User: A tryptophan sits on a strand near arginine-rich loops in my target, guanylate kinase from a Poribacteria bacterium. How do mutations in an antibody Fv affect its fit there?

Target: MLLVVSGPSGAGKTEAVRELCARRTIRRSVSATTRRPRAGEQDGVDYHFLESDEFMRRVDAGEFAEWANYRSHCYGTLRSTVDRAGEQGGDIVLEIDVQGGAQVRARYPEALLVFILPPDMPTLRRRLEFRDTETADVRERRLQAAASEIQRGSMYDYAIVNHEGKLSDTVDMIEAVIEADRRRLSTRRAISLSGHHAGYIPSDTQEHTG

Starting Fv: VH: EVQLEQSGAELMKPGASVKISCKATGYILKKYFTEWIKQRPGHSLEWIGEIFHLRDKTYYNEKVKGKVTFTADASSNTAYMQLSSLTSEDSAVYYCARGDNPPDYWGQGTTLTVSS VL: DIELTQSPATLSVTPGDSVSLSCRASQSVDEELHWYQQKSHESPRLLIKYASTLESGIPSRFSGSGSGTDFTLSINSVETEDFGVYFCQQTGDDIDTFGGGTKLDIK

Backbone model:
């Protein structure tokens, strides 16, 4: 299973993904980036750190499941990372932005896309205002970017609100969505059920029976 | 060898538009970010914005939004910055640079003078 | 925008002296801070990237250190070609910003 988790900065998606991975045998993807490693980061562990020329060569070669550019840097998920997890029968989670989510939707129709929301905009503003020494100007730009990202998240399969102090409940809901999606008869993947399993799906029709 | 060659000095009247060119040699322009930076005499450098030409993705400093447009011509490996509705505050040296975490190669600069 | 405050504004030294130039960010930029030299009538020249990585072709007398909000460019045994203005730049935010510069003058 390929899980995509997105959400605006301050929604708690990183914490939710970390907790989900602690509860389940699900791999957290190691992204590729063109930015330099920060102190304490290791190649192949925190990121695959690539030179810009090499990153773009792999883009041209179709080696990314998704990639995005963000201010002088590129980020992406290698197809080999996703495909290797699937070949091993394992689950993998991608923590990526909505631009990457749209690419995954197009390339991996079977992917499960989950969007983490803050409870409301005042709560998101308050969370952003407590982040260390950021200036008010920087915080306001981040809030506007977050609002825009929330609107774009409407293409995701599920939205989950991360309430204050309720991280465990948020992760419980992600797990419930994973289990429900595995039992879904309507599909984004090419599935033929004739001759394989119980259940029957007419072509071009989605089925919503449990 | 990576080099960026900019167009020559421009003398313009207020209200006009100008297009500054930045020709890259030694690399494929559209596979990198192209940065644009302004420097008024005796002042520090001011970031105007950047473009990733392969995705036509632009980032502008809010201070210049609506005044600046970035374009490129892949066949000539040349980036362009157009400034519109010129005022005396636009008088400066304008640099292009290759955005390779961080800007590593800079053009020689283009001096723009806007006077009535 | 992230403000970068450089100090001192001017530093007068004799060739052979060792100097340190300071850049302070208004919020953490992690290690996404870079240093440039600009000589009179020239474009900026990248010296140090990511706080401490020396750019190819830059003399080893230049070095950088710091992370978060406090950064230092060091020049060990200043040479006459080192006089000029030094700028720091951060790329850790949506909007790049530059410091006001430190002028390194002959004493």
């Amino acid at each position: 299973m390929l899980l995509v988790v997105s959400g605006p900065s301050g929604a708690g998606k990183t914490e939710a993904v970390r907790e989900l991975c602690a509860r389940r045998t699900i791999r957290r993807s190691v992204s590729a980036t063109t930015r330099r490693p920060r102190a304490g980061e290791q190649d192949g562990v925190d990121y695959h750190f690539l030179e810009s020329d090499e990153f773009m060569r792999r883009v041209d070669a179709g080696e990314f499941a998704e990639w995005a550019n963000y201010r002088s840097h590129c980020y992406g998920t290698l197809r080999s990372t996703v495909d290797r997890a699937g070949e091993q029968g394992g689950d993998i989670v991608l923590e990526i932005d909505v631009q990457g989510g749209a690419q995954v939707r197009a390339r991996y129709p079977e992917a499960l896309l989950v969007f983490i929301l803050p409870p409301d905009m005042p709560t998101l503003r308050r969370r952003l205002e407590f982040r260390d020494t950021e200036t008010a100007d920087v915080r306001e730009r981040r809030l506007q970017a977050a609002a825009s990202e929330i609107q774009r998240g409407s293409m995701y399969d599920y939205a989950i609100v991360n309430h204050e102090g309720k991280l465990s409940d948020t992760v419980d809901m992600i797990e419930a969505v994973i289990e429900a999606d595995r039992r879904r008869l309507s599909t984004r993947r090419a599935i033929s059920l004739s001759g394989h399993h119980a259940g029957y799906i007419p072509s071009d029709t989605q089925e919503h029976t449990g | 060898e990576v080099q960026l060659e900019q167009s020559g000095a421009e003398l313009m009247k207020p209200g006009a538009s100008v297009k500054i060119s930045c020709k890259a040699t030694g690399y494929i322009l559209k596979k990198y970010f192209t940065e644009w930076i302004k420097q008024r005499p005796g002042h520090s450098l001011e970031w105007i914005g950047e473009i990733f030409h392969l995705r036509d993705k632009t980032y502008y400093n809010e201070k210049v939004k609506g005044k600046v447009t970035f374009t490129a011509d892949a066949s000539s490996n040349t980036a362009y910055m157009q400034l519109s509705s010129l005022t005396s505050e636009d008088s400066a040296v304008y640099y292009c640079a290759r955005g390779d975490n961080p800007p590593d190669y800079w053009g020689q600069g283009t001096t723009l003078t806007v006077s009535s | 925008d992230i403000e970068l405050t450089q100090s001192p504004a001017t530093l007068s030294v004799t060739p052979g002296d060792s100097v340190s130039l300071s850049c302070r960010a208004s919020q953490s930029v992690d290690e996404e801070l870079h240093w440039y030299q600009q000589k009179s009538h020239e474009s900026p020249r990248l010296l140090i990237k990511y706080a401490s990585t020396l750019e190819s072709g830059i003399p080893s007398r230049f070095s950088g250190s710091g992370s978060g909000t406090d950064f230092t460019l060091s020049i060990n045994s200043v040479e006459t070609e080192d006089f000029g203005v030094y700028f720091c730049q951060q790329t850790g935010d949506d909007i790049d910003t530059f410091g006001g510069g430190t002028k390194l003058d002959i004493k």

Expert: Every structure and outcome here is a computed prediction, with no laboratory measurement behind it. Numbering is sequential along each chain. Antibody residues carry VH or VL, and the others are the target's. Each design is compared with the template, the best so far. The starting Fv has no reliable pose, so its contacts are unknown.

User: Categorise VH K31R in CDR-H1 with VH F52D in CDR-H2: affinity-enhancing, reducing or neutral?

Expert: Predicted to be affinity-reducing. The pair keeps one positive charge and trades an aromatic ring for an acid, but no dependable pose explains the drop.

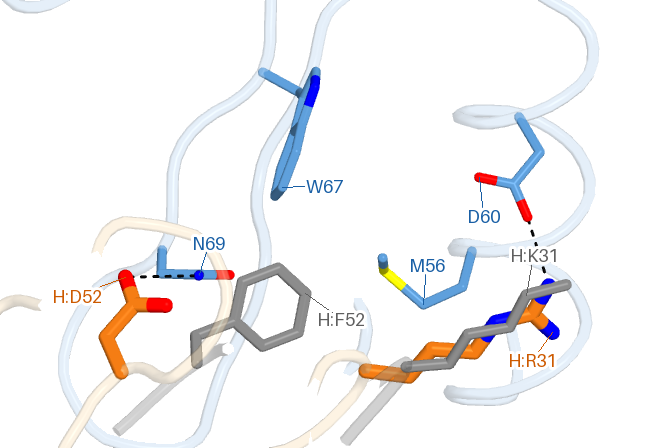
VH K31R and F52D near Met56, Asp60, Trp67 and Asn69, with old side chains gray, new ones orange and target residues blue. In every panel, a dashed line is a polar contact in that particular model; the text counts only contacts that most of the models share.

User: Should I expect VH R55M in CDR-H2 with VL E31K in CDR-L1 to change binding?

Expert: Predicted binding stays about the same, despite one charge removed and another reversed. The pose remains uncertain, and the template stands.

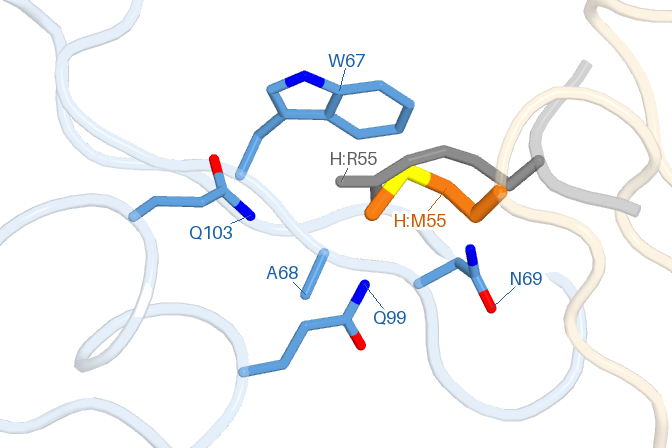
VH R55M near Trp67, Asn69 and Gln99.

User: Does VH F52R with VL D94G in CDR-L3 push affinity up or down?

Expert: Down, in the prediction. A ring becomes a cation and an acid disappears, but there are no trustworthy contacts to interpret.

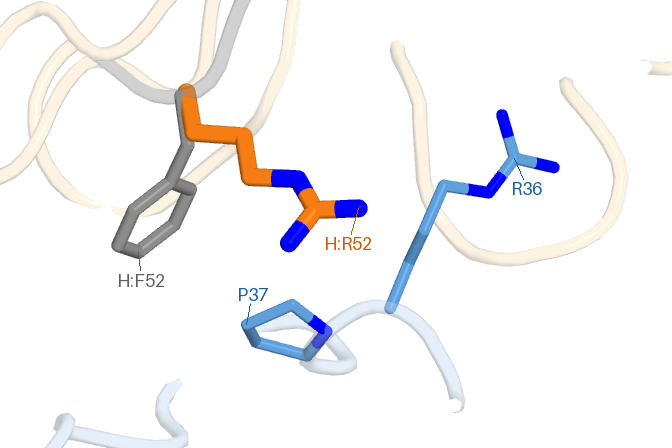
VH F52R near Arg36 and Pro37, with the old binder overlaid on the new pose.

User: How would you categorise VL D94W alone?

Expert: Affinity-reducing, as modelled. A bulky indole may suit this position poorly, though the pose is too unsettled to say why.

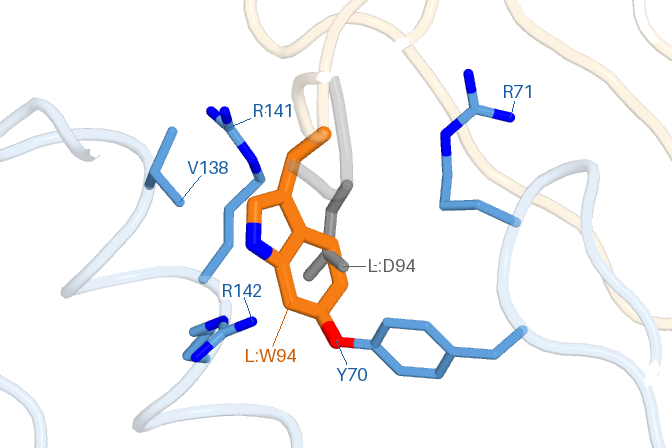
VL D94W near Tyr70, Arg71 and Arg141.

User: Would VH Y59E in CDR-H2 with VL Q27Y in CDR-L1 leave binding intact?

Expert: Predicted binding barely moves. One tyrosine goes and another arrives, still without a convincing pose.

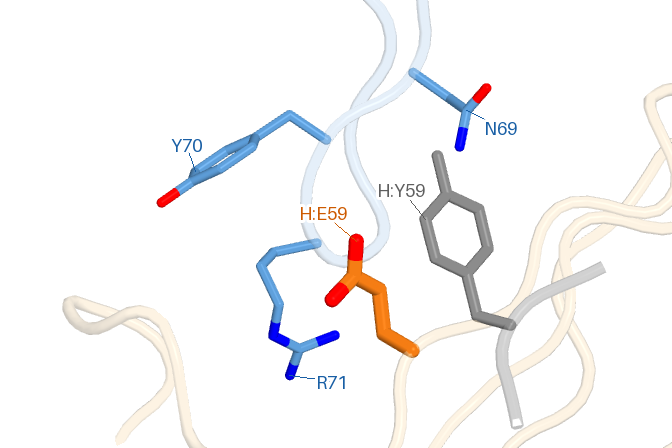
VH Y59E near Asn69, Tyr70 and Arg71.

User: Your opinion on VH R55Y with VL T91N in CDR-L3: up or down?

Expert: Predicted affinity goes down. With the pose unresolved, either the new ring or the new amide could be responsible.

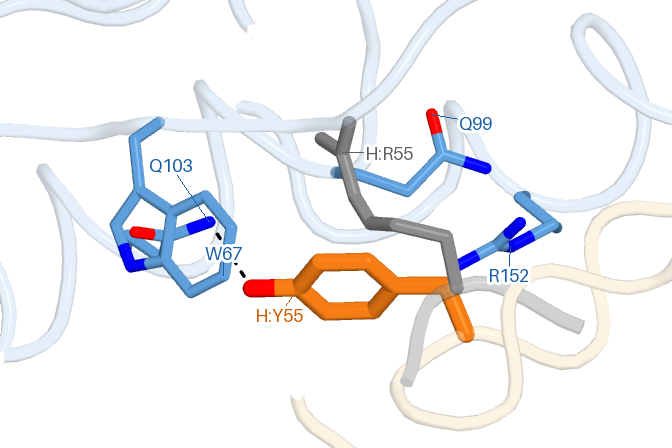
VH R55Y near Trp67, Gln99 and Gln103, with the old binder overlaid on the new pose.

User: Categorise VH F52I with VH L54I, both in CDR-H2.

Expert: Predicted to be affinity-reducing, with no firm pose. Both positions stay hydrophobic, so shape may matter. Every design replacing VH Phe52 has fared worse, though always alongside another mutation.

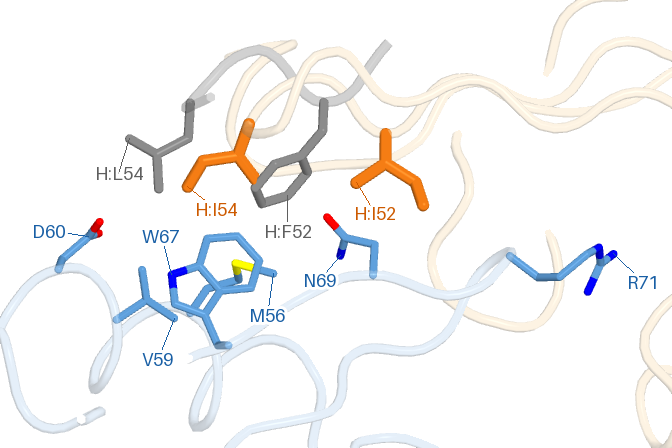
VH F52I and L54I near Met56, Trp67 and Asn69.

User: Should VH R55K with VL E31L change binding?

Expert: Yes, for the better in the prediction, and this becomes the template. A credible pose emerges, with VH Lys55 against Trp67 and VL Leu31 making no lasting contact. Lysine's flexible chain may fit the indole well, but the mutations' contributions cannot be separated.

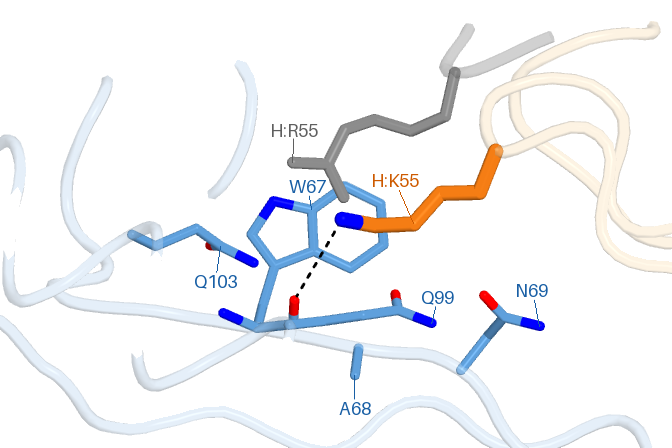
VH R55K near Trp67, Ala68 and Asn69.

User: VH Gly99 in CDR-H3 makes no consistent contact. Does VH G99N push affinity up or down?

Expert: Up, as computed, and the mutation is kept. VH Asn99 hydrogen-bonds to Ser72, while VH Glu35 loses its bond to that serine and VH Lys55 gains contact with Asn69. A neutral amide may be a better partner for Ser72 here.

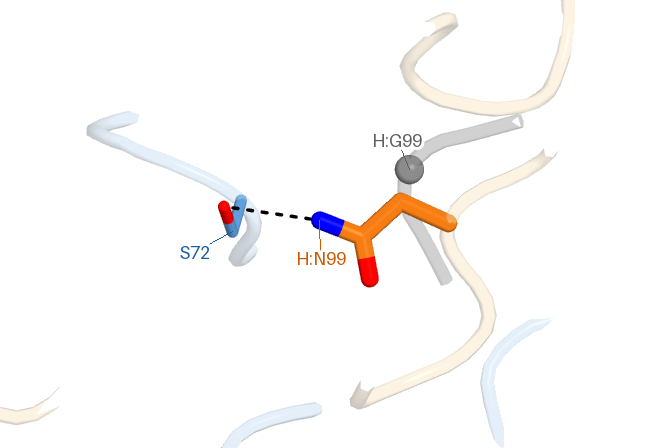
VH G99N beside Ser72.

User: VL Asp30 in CDR-L1 touches Arg38 and hydrogen-bonds to Ala39's backbone. VL Asp96 in CDR-L3 forms a salt bridge with Arg71. Categorise VL D30E with D96E.

Expert: Strongly affinity-reducing in the prediction, and the pose becomes unreliable. The charges are unchanged, so the extra methylene probably misplaces one or both carboxylates.

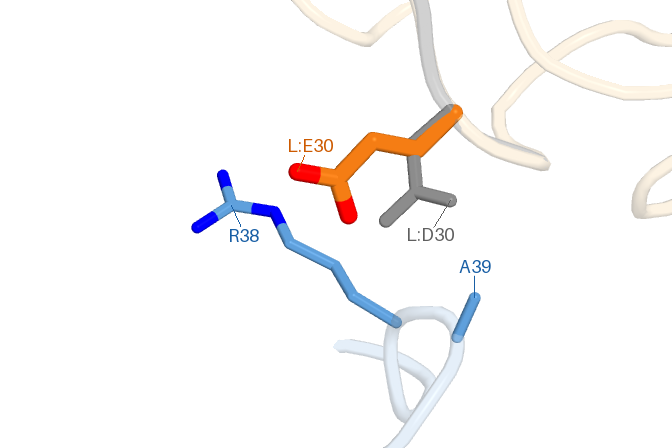
VL D30E near Arg38 and Ala39, with the variant overlaid on the earlier pose.

User: VL Tyr50 in CDR-L2 rests against Arg36. Would VL Y50Q with D96Q, at that Arg71 bridge, change binding?

Expert: Yes, predicted binding worsens. VL Gln50 still touches Arg36, and VL Gln96 hydrogen-bonds to Ser72. Arg71 gains a salt bridge with VL Asp94 but loses those with VL Asp96 and VH Glu50, along with packing from VH Trp47. Disrupting that acidic, aromatic cradle plausibly contributes.

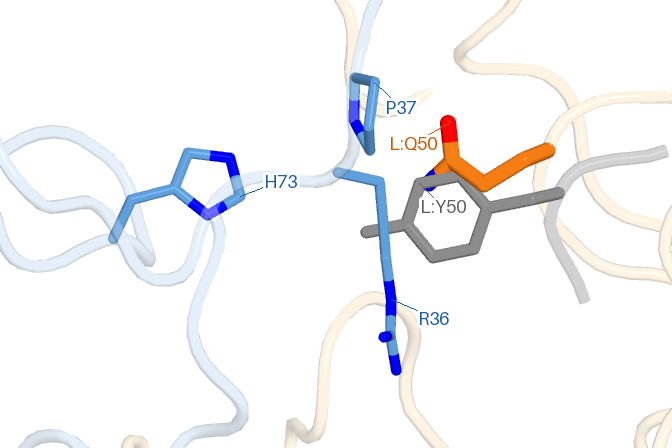
VL Y50Q near Arg36, Pro37 and His73.

User: VH Lys31 touches Met56 and pairs with Asp60, while VH Leu54 leans on Trp67. Up or down for VH K31Y with L54A?

Expert: Up, according to the prediction, and both enter the template. VH Tyr31 lies across Asp53, Met56, Arg57 and Asp60, hydrogen-bonding to the last. VH Ala54 only grazes Met56. Broad coverage of this helix may outweigh the lost salt bridge, though neither mutation is tested alone.

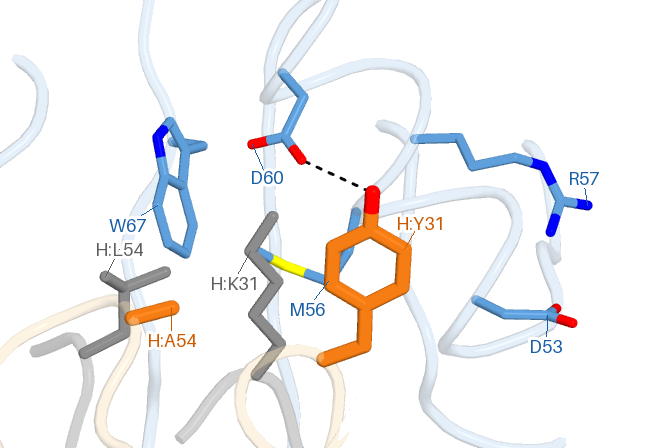
VH K31Y and L54A near Asp53, Met56, Arg57, Asp60 and Trp67.

User: VL Gln27 contacts Glu134, and VL Tyr50 still meets Arg36. Categorise VL Q27F with Y50K.

Expert: Affinity-reducing, as modelled. VL Phe27 covers Glu134 and Thr135, and VL Lys50 stays against Arg36. Hydrogen bonds from VH Asn101 to Thr34 and VL Asp94 to Tyr70 vanish. Both VL Tyr50 replacements remove a ring beside arginine, a possible shared cost, and lysine may add repulsion.

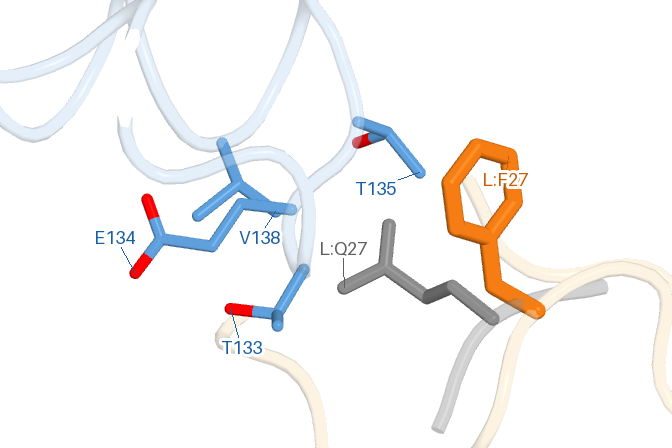
VL Q27F near Thr133, Glu134 and Thr135.

User: VH Asn101 in CDR-H3 hydrogen-bonds to Thr34, Arg36 and His73, and VL Asp94 to Tyr70 and Arg71. Should VH N101H with VL D94Q change binding?

Expert: Predicted binding is essentially intact, so the template stays. VH His101 keeps the Thr34 and His73 bonds and trades Arg36 for Ser52. VL Gln94 holds Arg71 through its own backbone but loses Tyr70, and VH Glu50 loses a bond to Ser72. Gains and losses seem to cancel.

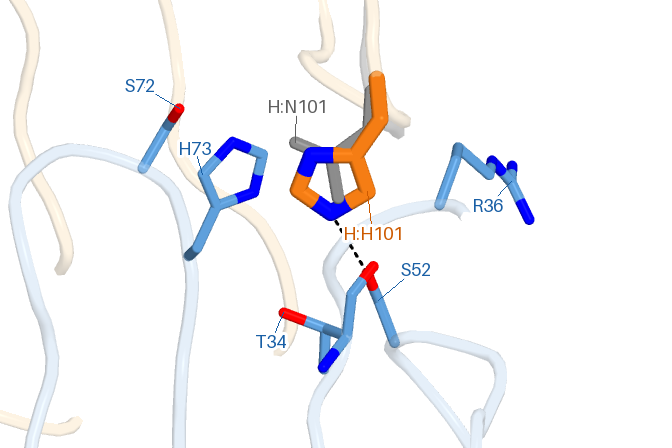
VH N101H near Thr34, Arg36, Ser52, Ser72 and His73.

User: VH Lys57 in CDR-H2 just brushes Asn69 and Gln99. Which way does VH K57S push affinity?

Expert: Up, as computed, making this the template. VH Ser57 hydrogen-bonds to Asn69 in place of VH Tyr59. VH Lys55 regains contact with Asn69, and VH Phe33 shifts from Arg71 to His73. A short hydroxyl side chain probably fits here better than a long, loosely engaged lysine.

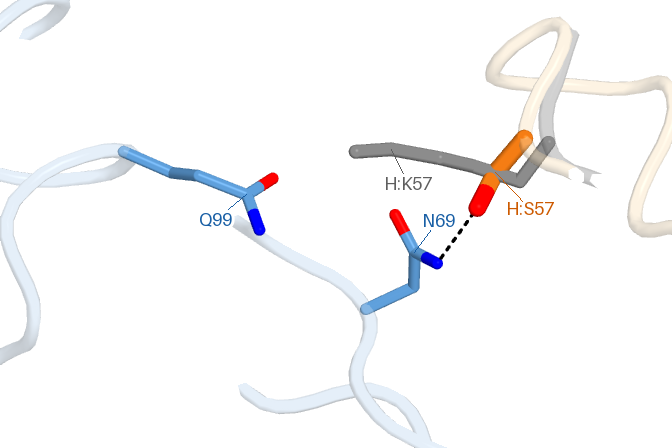
VH K57S near Asn69 and Gln99.

User: VH Lys55 lies against Trp67 and Asn69 and hydrogen-bonds to Trp67's backbone. Categorise VH K55F.

Expert: Predicted to be affinity-reducing. VH Phe55 touches both residues but cannot make that hydrogen bond, and a restored bond from VH Tyr59 to Asn69 apparently does not compensate. Packing alone seems insufficient.

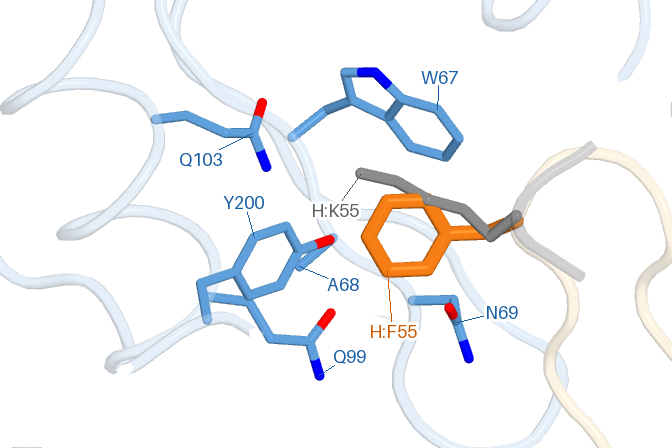
VH K55F near Trp67, Ala68 and Asn69.

User: VL Asp94 bonds to Tyr70 and, through its backbone, to Arg71. Would VL D94S change binding?

Expert: Predicted binding is about level, so the mutation is not kept. VL Ser94 retains the backbone bond and exchanges Tyr70 for Arg141, suggesting that the charge is dispensable.

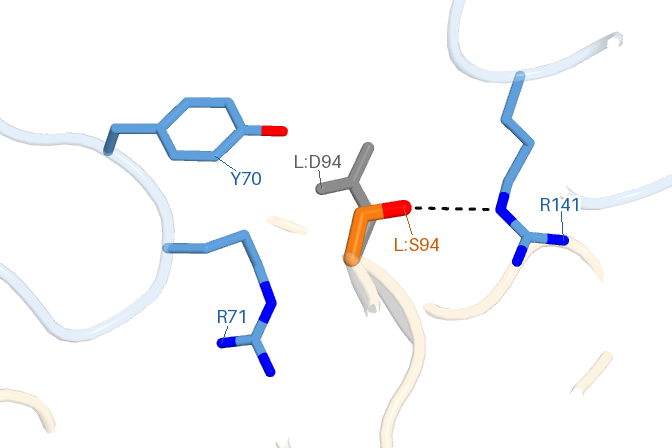
VL D94S near Tyr70, Arg71 and Arg141.

User: Which design is best overall, and what does this target want?

Expert: The best carries VH K31Y, L54A, R55K, K57S and G99N with VL E31L. Its predicted interface is confident and far better than the start.

Sequence: VH: EVQLEQSGAELMKPGASVKISCKATGYILKYYFTEWIKQRPGHSLEWIGEIFHAKDSTYYNEKVKGKVTFTADASSNTAYMQLSSLTSEDSAVYYCARNDNPPDYWGQGTTLTVSS VL: DIELTQSPATLSVTPGDSVSLSCRASQSVDLELHWYQQKSHESPRLLIKYASTLESGIPSRFSGSGSGTDFTLSINSVETEDFGVYFCQQTGDDIDTFGGGTKLDIK

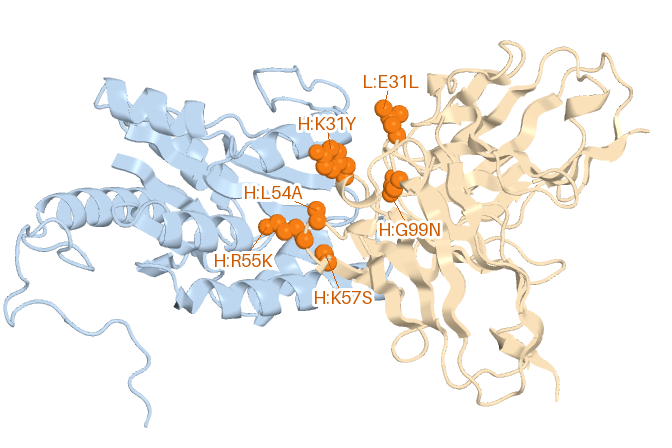
The whole final complex, with the target pale blue, the binder pale orange and mutated side chains as orange spheres.

The predictions favor surrounding Arg71 with acids at VH Glu50 and VL Asp96 and rings at VH Trp47 and Tyr59. Aromatics also cover the neighbouring surface: VH Tyr31 on the Met56 helix, VH Phe52 against Met56 and Trp67, VH Phe33 on His73, and VL Tyr50 on Arg36. At the edge, VL Asp93 pairs with Arg141.

Along the strand and its turn, they favor well-placed hydrogen bonds: VH Lys55 to Trp67's backbone, VH Ser57 to Asn69, and VH Asn99 to Ser72. VH position 101 appears to accept asparagine or histidine, and VL position 94 tolerates modest polar side chains.

They disfavor rings at VH position 55, tryptophan at VL position 94, and lengthening VL Asp30 and Asp96 together. Replacing VH Phe52 or VL Tyr50, or neutralising VL Asp96, also looks risky, though that evidence comes only from paired mutations.